The target is a universal stress protein from Deferribacterales.

Target sequence: MSYKHILSLTDFSEYSKKAVEEAATIARCQGSKLTIMHVAHDQSQFQLYINENQYKDIKKKIDVEIEEKFSKLEEEIPVLKELEWESYVRRGTPYIESLYEMENGNYDLVVLGSHGEGGFKRIVHGSTAGKILRHSPISVLITKI

Starting binder sequence: ERAEALRNEEAARRLQRLLEEFGNDPGARIVVRAVLEVLEESDDPSVVSQEFIRAMRDFLAQQ

Co-folded model of the target and the binder:
């Protein structure tokens, strides 16, 4: 079984970057296409506290920081230099936008990290990972750190 | 004035609930940092309470 197009989810945490590295390793070994996606939180929740010019400035600052974080990934995850990959950004609720992308794209694997502490942490219940696992139309790989 | 004060209190509660929902989400830190920077650059003192500014700073200081 080989994957043709892998979707790797990241919030730029160390846990998610390790998941990206595992997705990249699989993609390199199989010759898969790799898309690394971030879902930006919807800043519209702050519109009640800011004017329209401030809102535009906030959006620009968020876009710049996300672009900078993507630009650093190959240095942080050297295996990415050995395959073709692309970055992608959606805006909204992480699990909703992730499921939408999985349903409307041509992916056959989604890879995401777990924020697990040893023992009793419930990172799956009510979490993005848990909602994706229950509703994913494609195979899911959850990496443990 | 009284109606405005009540709206500001309700807005403060909504912001605090939003920050609590974010928890330790690294992606949320990008948004909160951008909001805080824009608000701290503003000369308009009537937009956001100092309590909001402090709450956002506290959120960013946590890991």
């Amino acid at each position: 079984m080989s994957y043709k197009h892998i979707l790797s989810l990241t919030d730029f945490s160390e846990y998610s970057k390790k998941a990206v590295e595992e997705a990249a390793t699989i993609a390199r070994c199989q010759g898969s296409k790799l898309t690394i996606m971030h879902v930006a939180h919807d800043q519209s929740q702050f519109q009640l506290y800011i004017n329209e010019n401030q809102y535009k400035d906030i959006k620009k600052k968020i876009d710049v920081e996300i672009e900078e974080k993507f630009s650093k990934l190959e240095e942080e995850i050297p295996v990415l230099k050995e395959l073709e990959w692309e970055s992608y950004v959606r805006r909204g609720t992480p699990y909703i936008e992730s499921l939408y992308e999985m349903e409307n794209g041509n992916y056959d694997l989604v890879v995401l990290g777990s924020h697990g502490e040893g023992g009793f942490k419930r990172i799956v219940h009510g979490s993005t990972a848990g909602k994706i696992l229950r509703h994913s139309p494609i195979s899911v790989l959850i990496t443990k750190i | 004035e009284r109606a405005e004060a009540l709206r500001n209190e309700e807005a403060a509660r909504r912001l605090q609930r939003l920050l609590e929902e974010f928890g330790n989400d690294p992606g949320a830190r990008i948004v909160v940092r951008a909001v805080l920077e824009v608000l701290e650059e503003s000369d308009d003192p009537s937009v956001v309470s100092q309590e909001f500014i402090r709450a956002m700073r506290d959120f960013l200081a946590q890991q």

All structures and effects on binding described here are computed, not measured by experiment.

After P26Y, A34Y and V38S, the binder's predicted affinity is lower, and the starting design remains the reference, the best design so far. All three changes lie in helix 2. Both tyrosines hydrogen-bond to target Glu65, but Tyr26 gives up the proline's contacts with target Asp11 and Ser13. Val38 lies against target Gln54, Asp57, Ile58 and Lys61, whereas serine reaches only Ile58. The new bonds may not repay the lost fit.

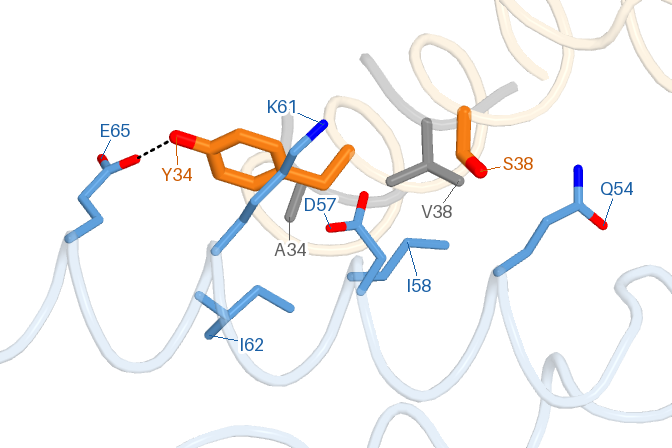
A34Y and V38S near target Ile58, Lys61, Ile62 and Glu65, with old side chains gray, new ones orange and target residues blue. Here and below, any dashes link polar atoms that lie close in one sampled model; the text counts only contacts that most of the models share.

As for I30Y, V35S and L39F, the binder is expected to bind worse, and no dependable complex emerges. In the reference, Ile30 rests on target Ile62, Glu65, Ile66 and Lys69, Val35 covers target Phe46 and Ile58, and Leu39 is peripheral. Tyrosine may crowd the first site, while serine offers little to the nonpolar second.

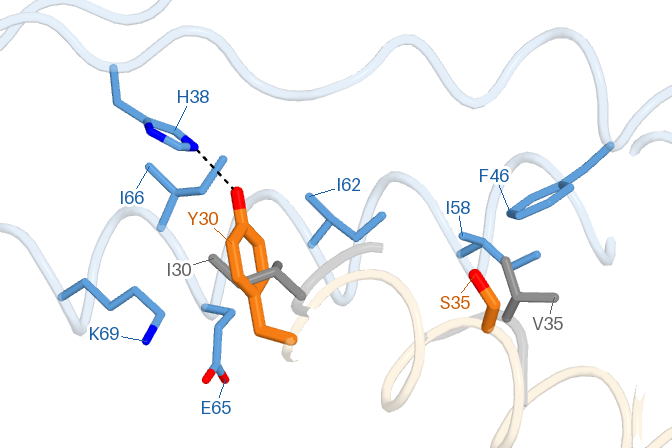
I30Y and V35S with target Phe46, Ile58, Ile62 and Ile66.

With A11D, L18K, F22H and G27D, the binder likely ranks below the reference, and its placement is uncertain. The helix 1 residues Ala11, Leu18 and Phe22 originally meet target Tyr49, Phe46 and His41, respectively, and all become more polar. Gly27 lies close to target Asp11, which could repel an aspartate.

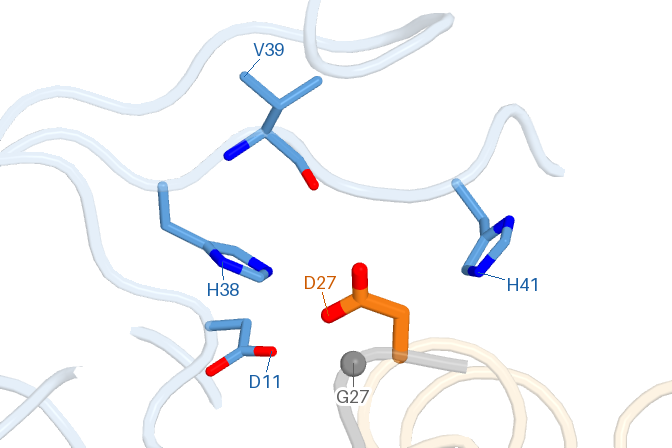
G27D beside target Asp11, His38 and His41.

Taken together, L18P, A34Q and F52M are a large predicted setback. The model cannot place this variant reliably, so only the old contacts are known: Leu18 with target Gln45 and Phe46, Ala34 with target Ile62, and Phe52 with target Tyr49. Proline lacks the backbone NH that a helix needs and may distort helix 1.

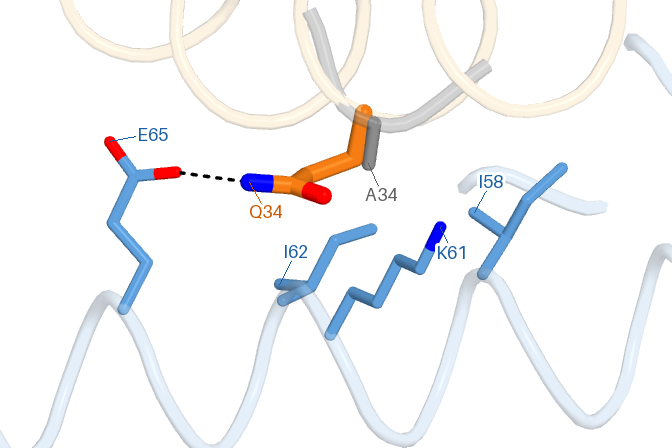
A34Q among target Ile58, Lys61, Ile62 and Glu65.

After R33E, E41M and F52M, the computed affinity is much lower, with no trustworthy binding mode. In the reference, binder Arg33 forms a salt bridge with target Glu65, and binder Glu41 forms another with target Lys61. Reversing one charge and removing the other plausibly spoils this pairing, although the change beside target Tyr49 may also contribute.

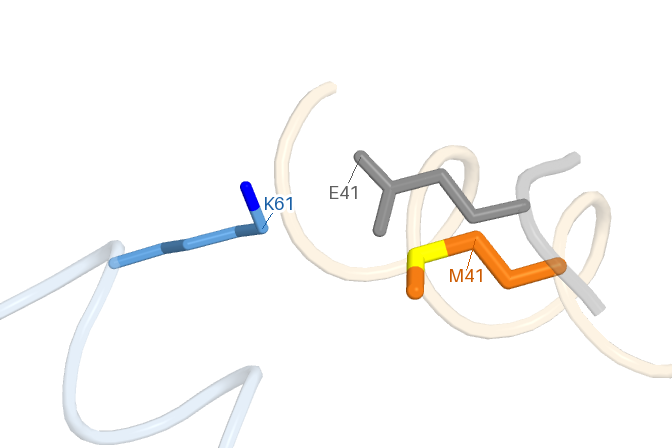
E41M near target Lys61, with the variant laid onto the reference's pose.

As for A11Q, A34M and E37I, the binder is predicted to bind far worse, and its position is unresolved. Isoleucine cannot reproduce the salt bridge from Glu37 to target Lys61, and longer side chains replace the alanines facing target Tyr49 and Ile62. The old contacts do not reveal which change matters.

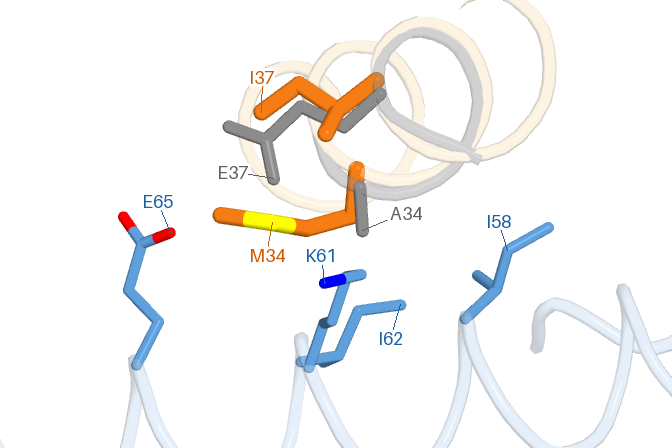
A34M and E37I near target Ile58, Lys61, Ile62 and Glu65.

With A11L, I30V and A34I, the binder likely ranks alongside the reference, which is retained. Leu11 keeps the backbone hydrogen bond to target Tyr49 and adds target Leu48, while Ile34 extends from target Ile62 to Ile58 and Lys61. The shorter Val30, however, only grazes target Glu65 and Lys69. Gains and losses may cancel, and positions 11 and 34 evidently have room for more than alanine.

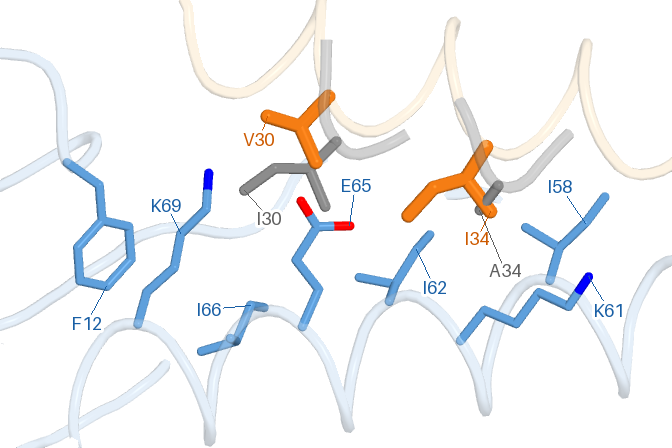
A34I and I30V facing target Ile58, Lys61, Ile62, Glu65 and Lys69.

The combination I30Y, E37D and V38Q amounts to a large setback in the predictions. Once again, tyrosine at the Ile30 site beside target Ile62 and Ile66 accompanies an unsettled complex, which suggests that the ring fits poorly. Aspartate also shortens the reach toward target Lys61, and glutamine replaces the compact valine against target Ile58.

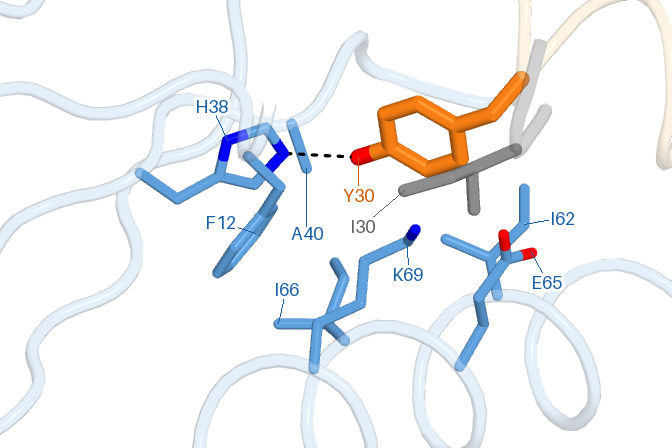
I30Y with target Ile62, Glu65, Ile66 and Lys69.

After F22Y, S49Q and F52G, the modelled affinity is higher, and this variant becomes the reference. Tyr22 keeps a ring against target His41 and also meets target Phe46. In helix 3, Ser49 has no steady partner, but the longer Gln49 lies against target Tyr49 and hydrogen-bonds to its backbone. Gly52 gives up nearly all of the phenylalanine's contact with that tyrosine. The new contacts may outweigh this loss, or removing the ring may itself make room.

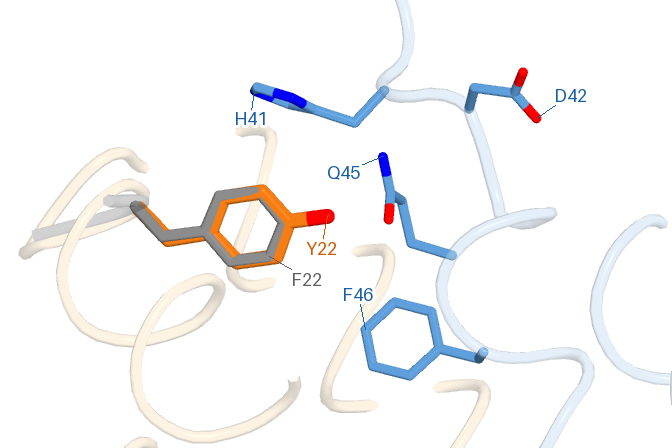
F22Y beside target His41 and Phe46.

As for L18P, N24L, V32I and G52A, the binder ends up with weaker predicted binding. Pro18 keeps target Gln45 but loses Phe46. Leu24 and Ala52 lose faint contacts with target Glu117 and Tyr49, respectively, and position 32 still only brushes target Phe46. These differences are modest, so proline's strain on helix 1 is a plausible cause.

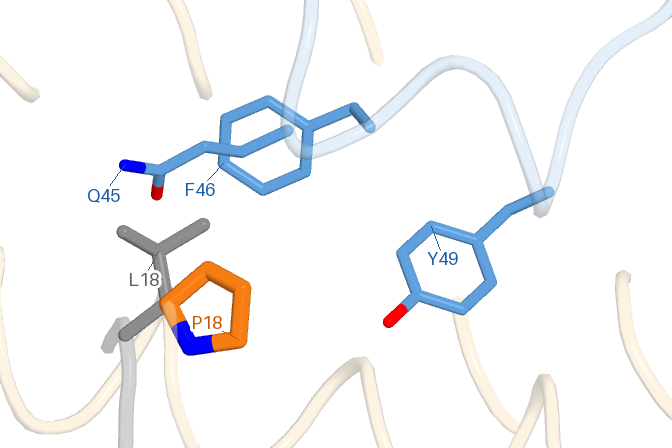
L18P near target Gln45, Phe46 and Tyr49.

With V31L and V38T, the binder likely ranks above the reference and replaces it. Leu31 meets the same target residues as valine, namely His41, Gln43, Phe46 and Ile62, and may fill the space between them more fully. Thr38 retains valine's branched shape and its contacts with target Gln54 and Ile58, while adding a hydrogen bond to Lys61. Binder Glu37 loses its salt bridge to that lysine, so this bridge appears dispensable.

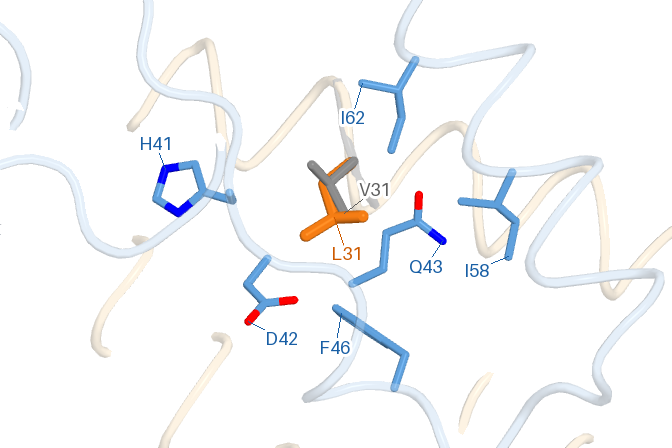
V31L among target His41, Gln43, Phe46 and Ile62.

In sum, A11R, G27S and M56L bring a predicted improvement and are carried forward. Arg11 preserves the backbone hydrogen bond to target Tyr49 and lies along both Leu48 and Tyr49, apparently using its hydrocarbon stem, since no salt bridge appears. Ser27 turns a marginal contact into a hydrogen bond with target His41. Leu56 takes over methionine's contact with target Phe46. Leucine at position 11 reached the same residues in a neutral variant, so those contacts alone may not explain the gain.

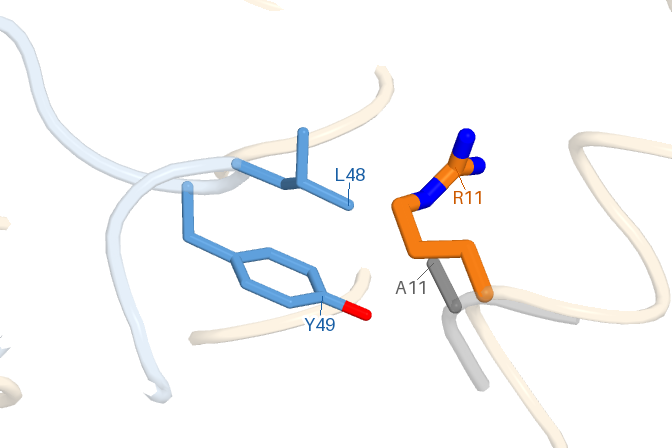
A11R alongside target Leu48 and Tyr49.

After Y22L, P26F and L56R, the expected affinity is far lower. Leu22 keeps target His41 but loses Phe46, which Arg56 also abandons. Phe26 leaves target Asp11 for Phe12, His38 and Lys69, and binder Arg11 loses its backbone bond to target Tyr49. Poorer coverage of Phe46 and a shift caused by the ring at position 26 could both be responsible.

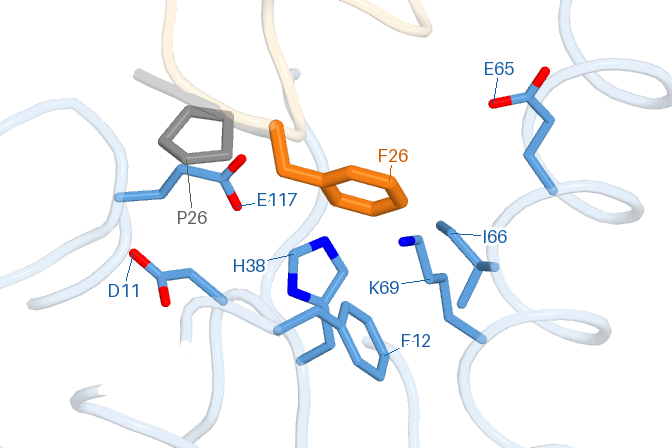
P26F near target Asp11, Phe12, His38 and Lys69.

As for R11A, Y22A, L31V and T38V, the binder is modelled as binding much worse. Three of these changes restore starting residues: Ala11 loses the packing against target Leu48 and Tyr49, Val31 keeps the same neighbours, and Val38 lacks the hydrogen bond to target Lys61. Ala22 reaches neither target His41 nor Phe46, and binder Leu56 also leaves Phe46. This supports the value of the residues removed, without separating their roles.

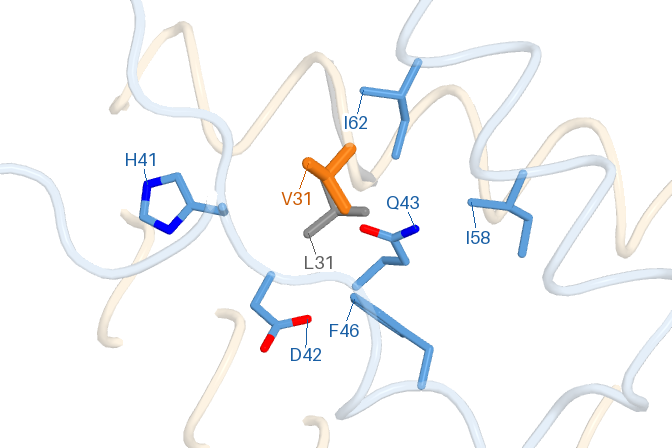
L31V with target His41, Gln43, Phe46 and Ile62.

With E1S, L6A, L18T and F59W, the binder likely ranks higher than the reference and takes its place. Positions 1, 6 and 59 have no steady target contact before or after. Thr18 keeps target Gln45 and gives up Phe46, so the contacts do not explain the gain. The result does suggest that proline's drawback at position 18 lies in its backbone, since threonine loses the same contact.

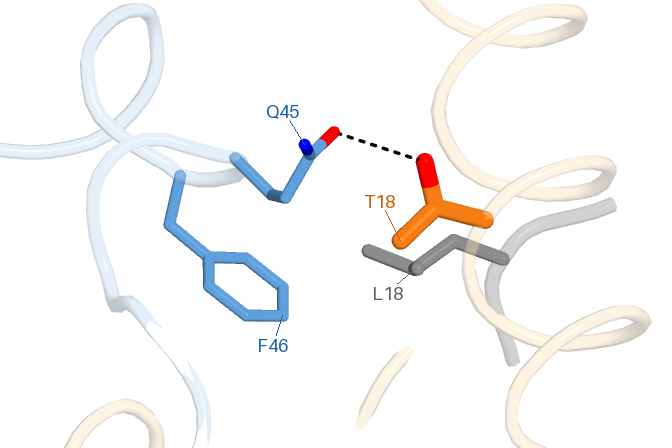
L18T beside target Gln45 and Phe46.

The net effect of D25N, V35Y and V48F is a large predicted setback. Asn25 removes a negative charge near target Asp11 but also loses the hydrogen bond to target His41. Tyr35 adds target Gln43, Leu48 and Ile50 to valine's partners, bonding to the Gln43 backbone, and binder Phe48 extends from target Tyr49 to Leu48. Meanwhile, binder Arg11 loses target Leu48 and its backbone bond to Tyr49. The added rings may displace helix 1, so that more contact yields a poorer fit.

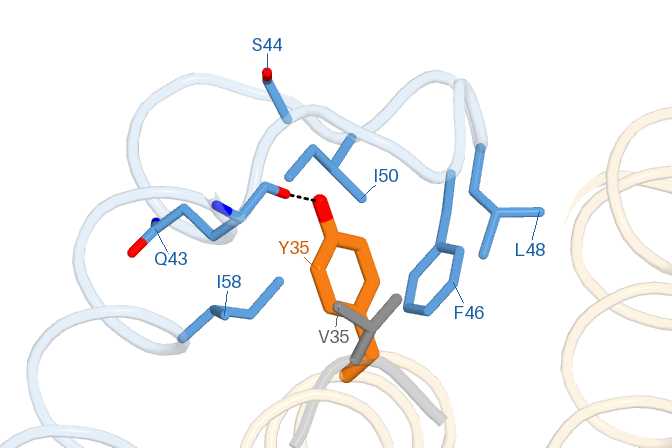
V35Y among target Gln43, Phe46, Leu48, Ile50 and Ile58.

The best design overall carries E1S, L6A, A11R, L18T, F22Y, G27S, V31L, V38T, S49Q, F52G, M56L and F59W. It is predicted to bind far better than the starting design, with a confidently modelled interface.

Final binder sequence: SRAEAARNEERARRLQRTLEEYGNDPSARILVRAVLETLEESDDPSVVQQEGIRALRDWLAQQ

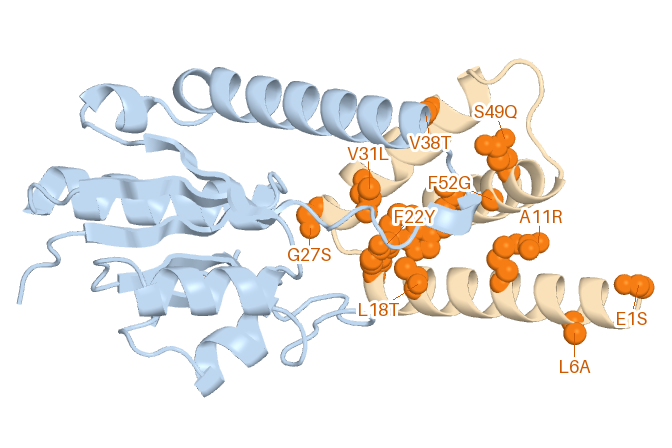
The whole final complex, with the target pale blue, the binder pale orange and side chains that differ from the start shown as orange spheres.

The predictions favor a binder that encloses the target's loop from His41 to Ile50 and lays helix 2 along the adjoining target helix. Because changes always come in groups, the preferences for single positions are inferences. Target Phe46 is best served by an aromatic residue at binder position 22 and medium-sized aliphatic residues at 15, 31, 35 and 56. Target His41 suits hydrogen bonds from binder Asp25 and Ser27. Around target Tyr49, the favored arrangement is a long side chain at binder position 11, a hydrogen-bonding glutamine at 49 and glycine at 52.

Along the target helix, the models favor binder Ile30 and Ala34 against target Ile62, and a small branched residue such as Thr38 against target Gln54 and Ile58. Binder Arg33 and Glu41 supply the charges that complement target Glu65 and Lys61.

The predictions argue against rings at binder positions 26, 30 and 35, proline within helix 1, acidic residues at 27 or 33, and a charge at 56. They favor side chains that fit the available space while preserving the coverage of target Phe46 and the backbone bond to target Tyr49.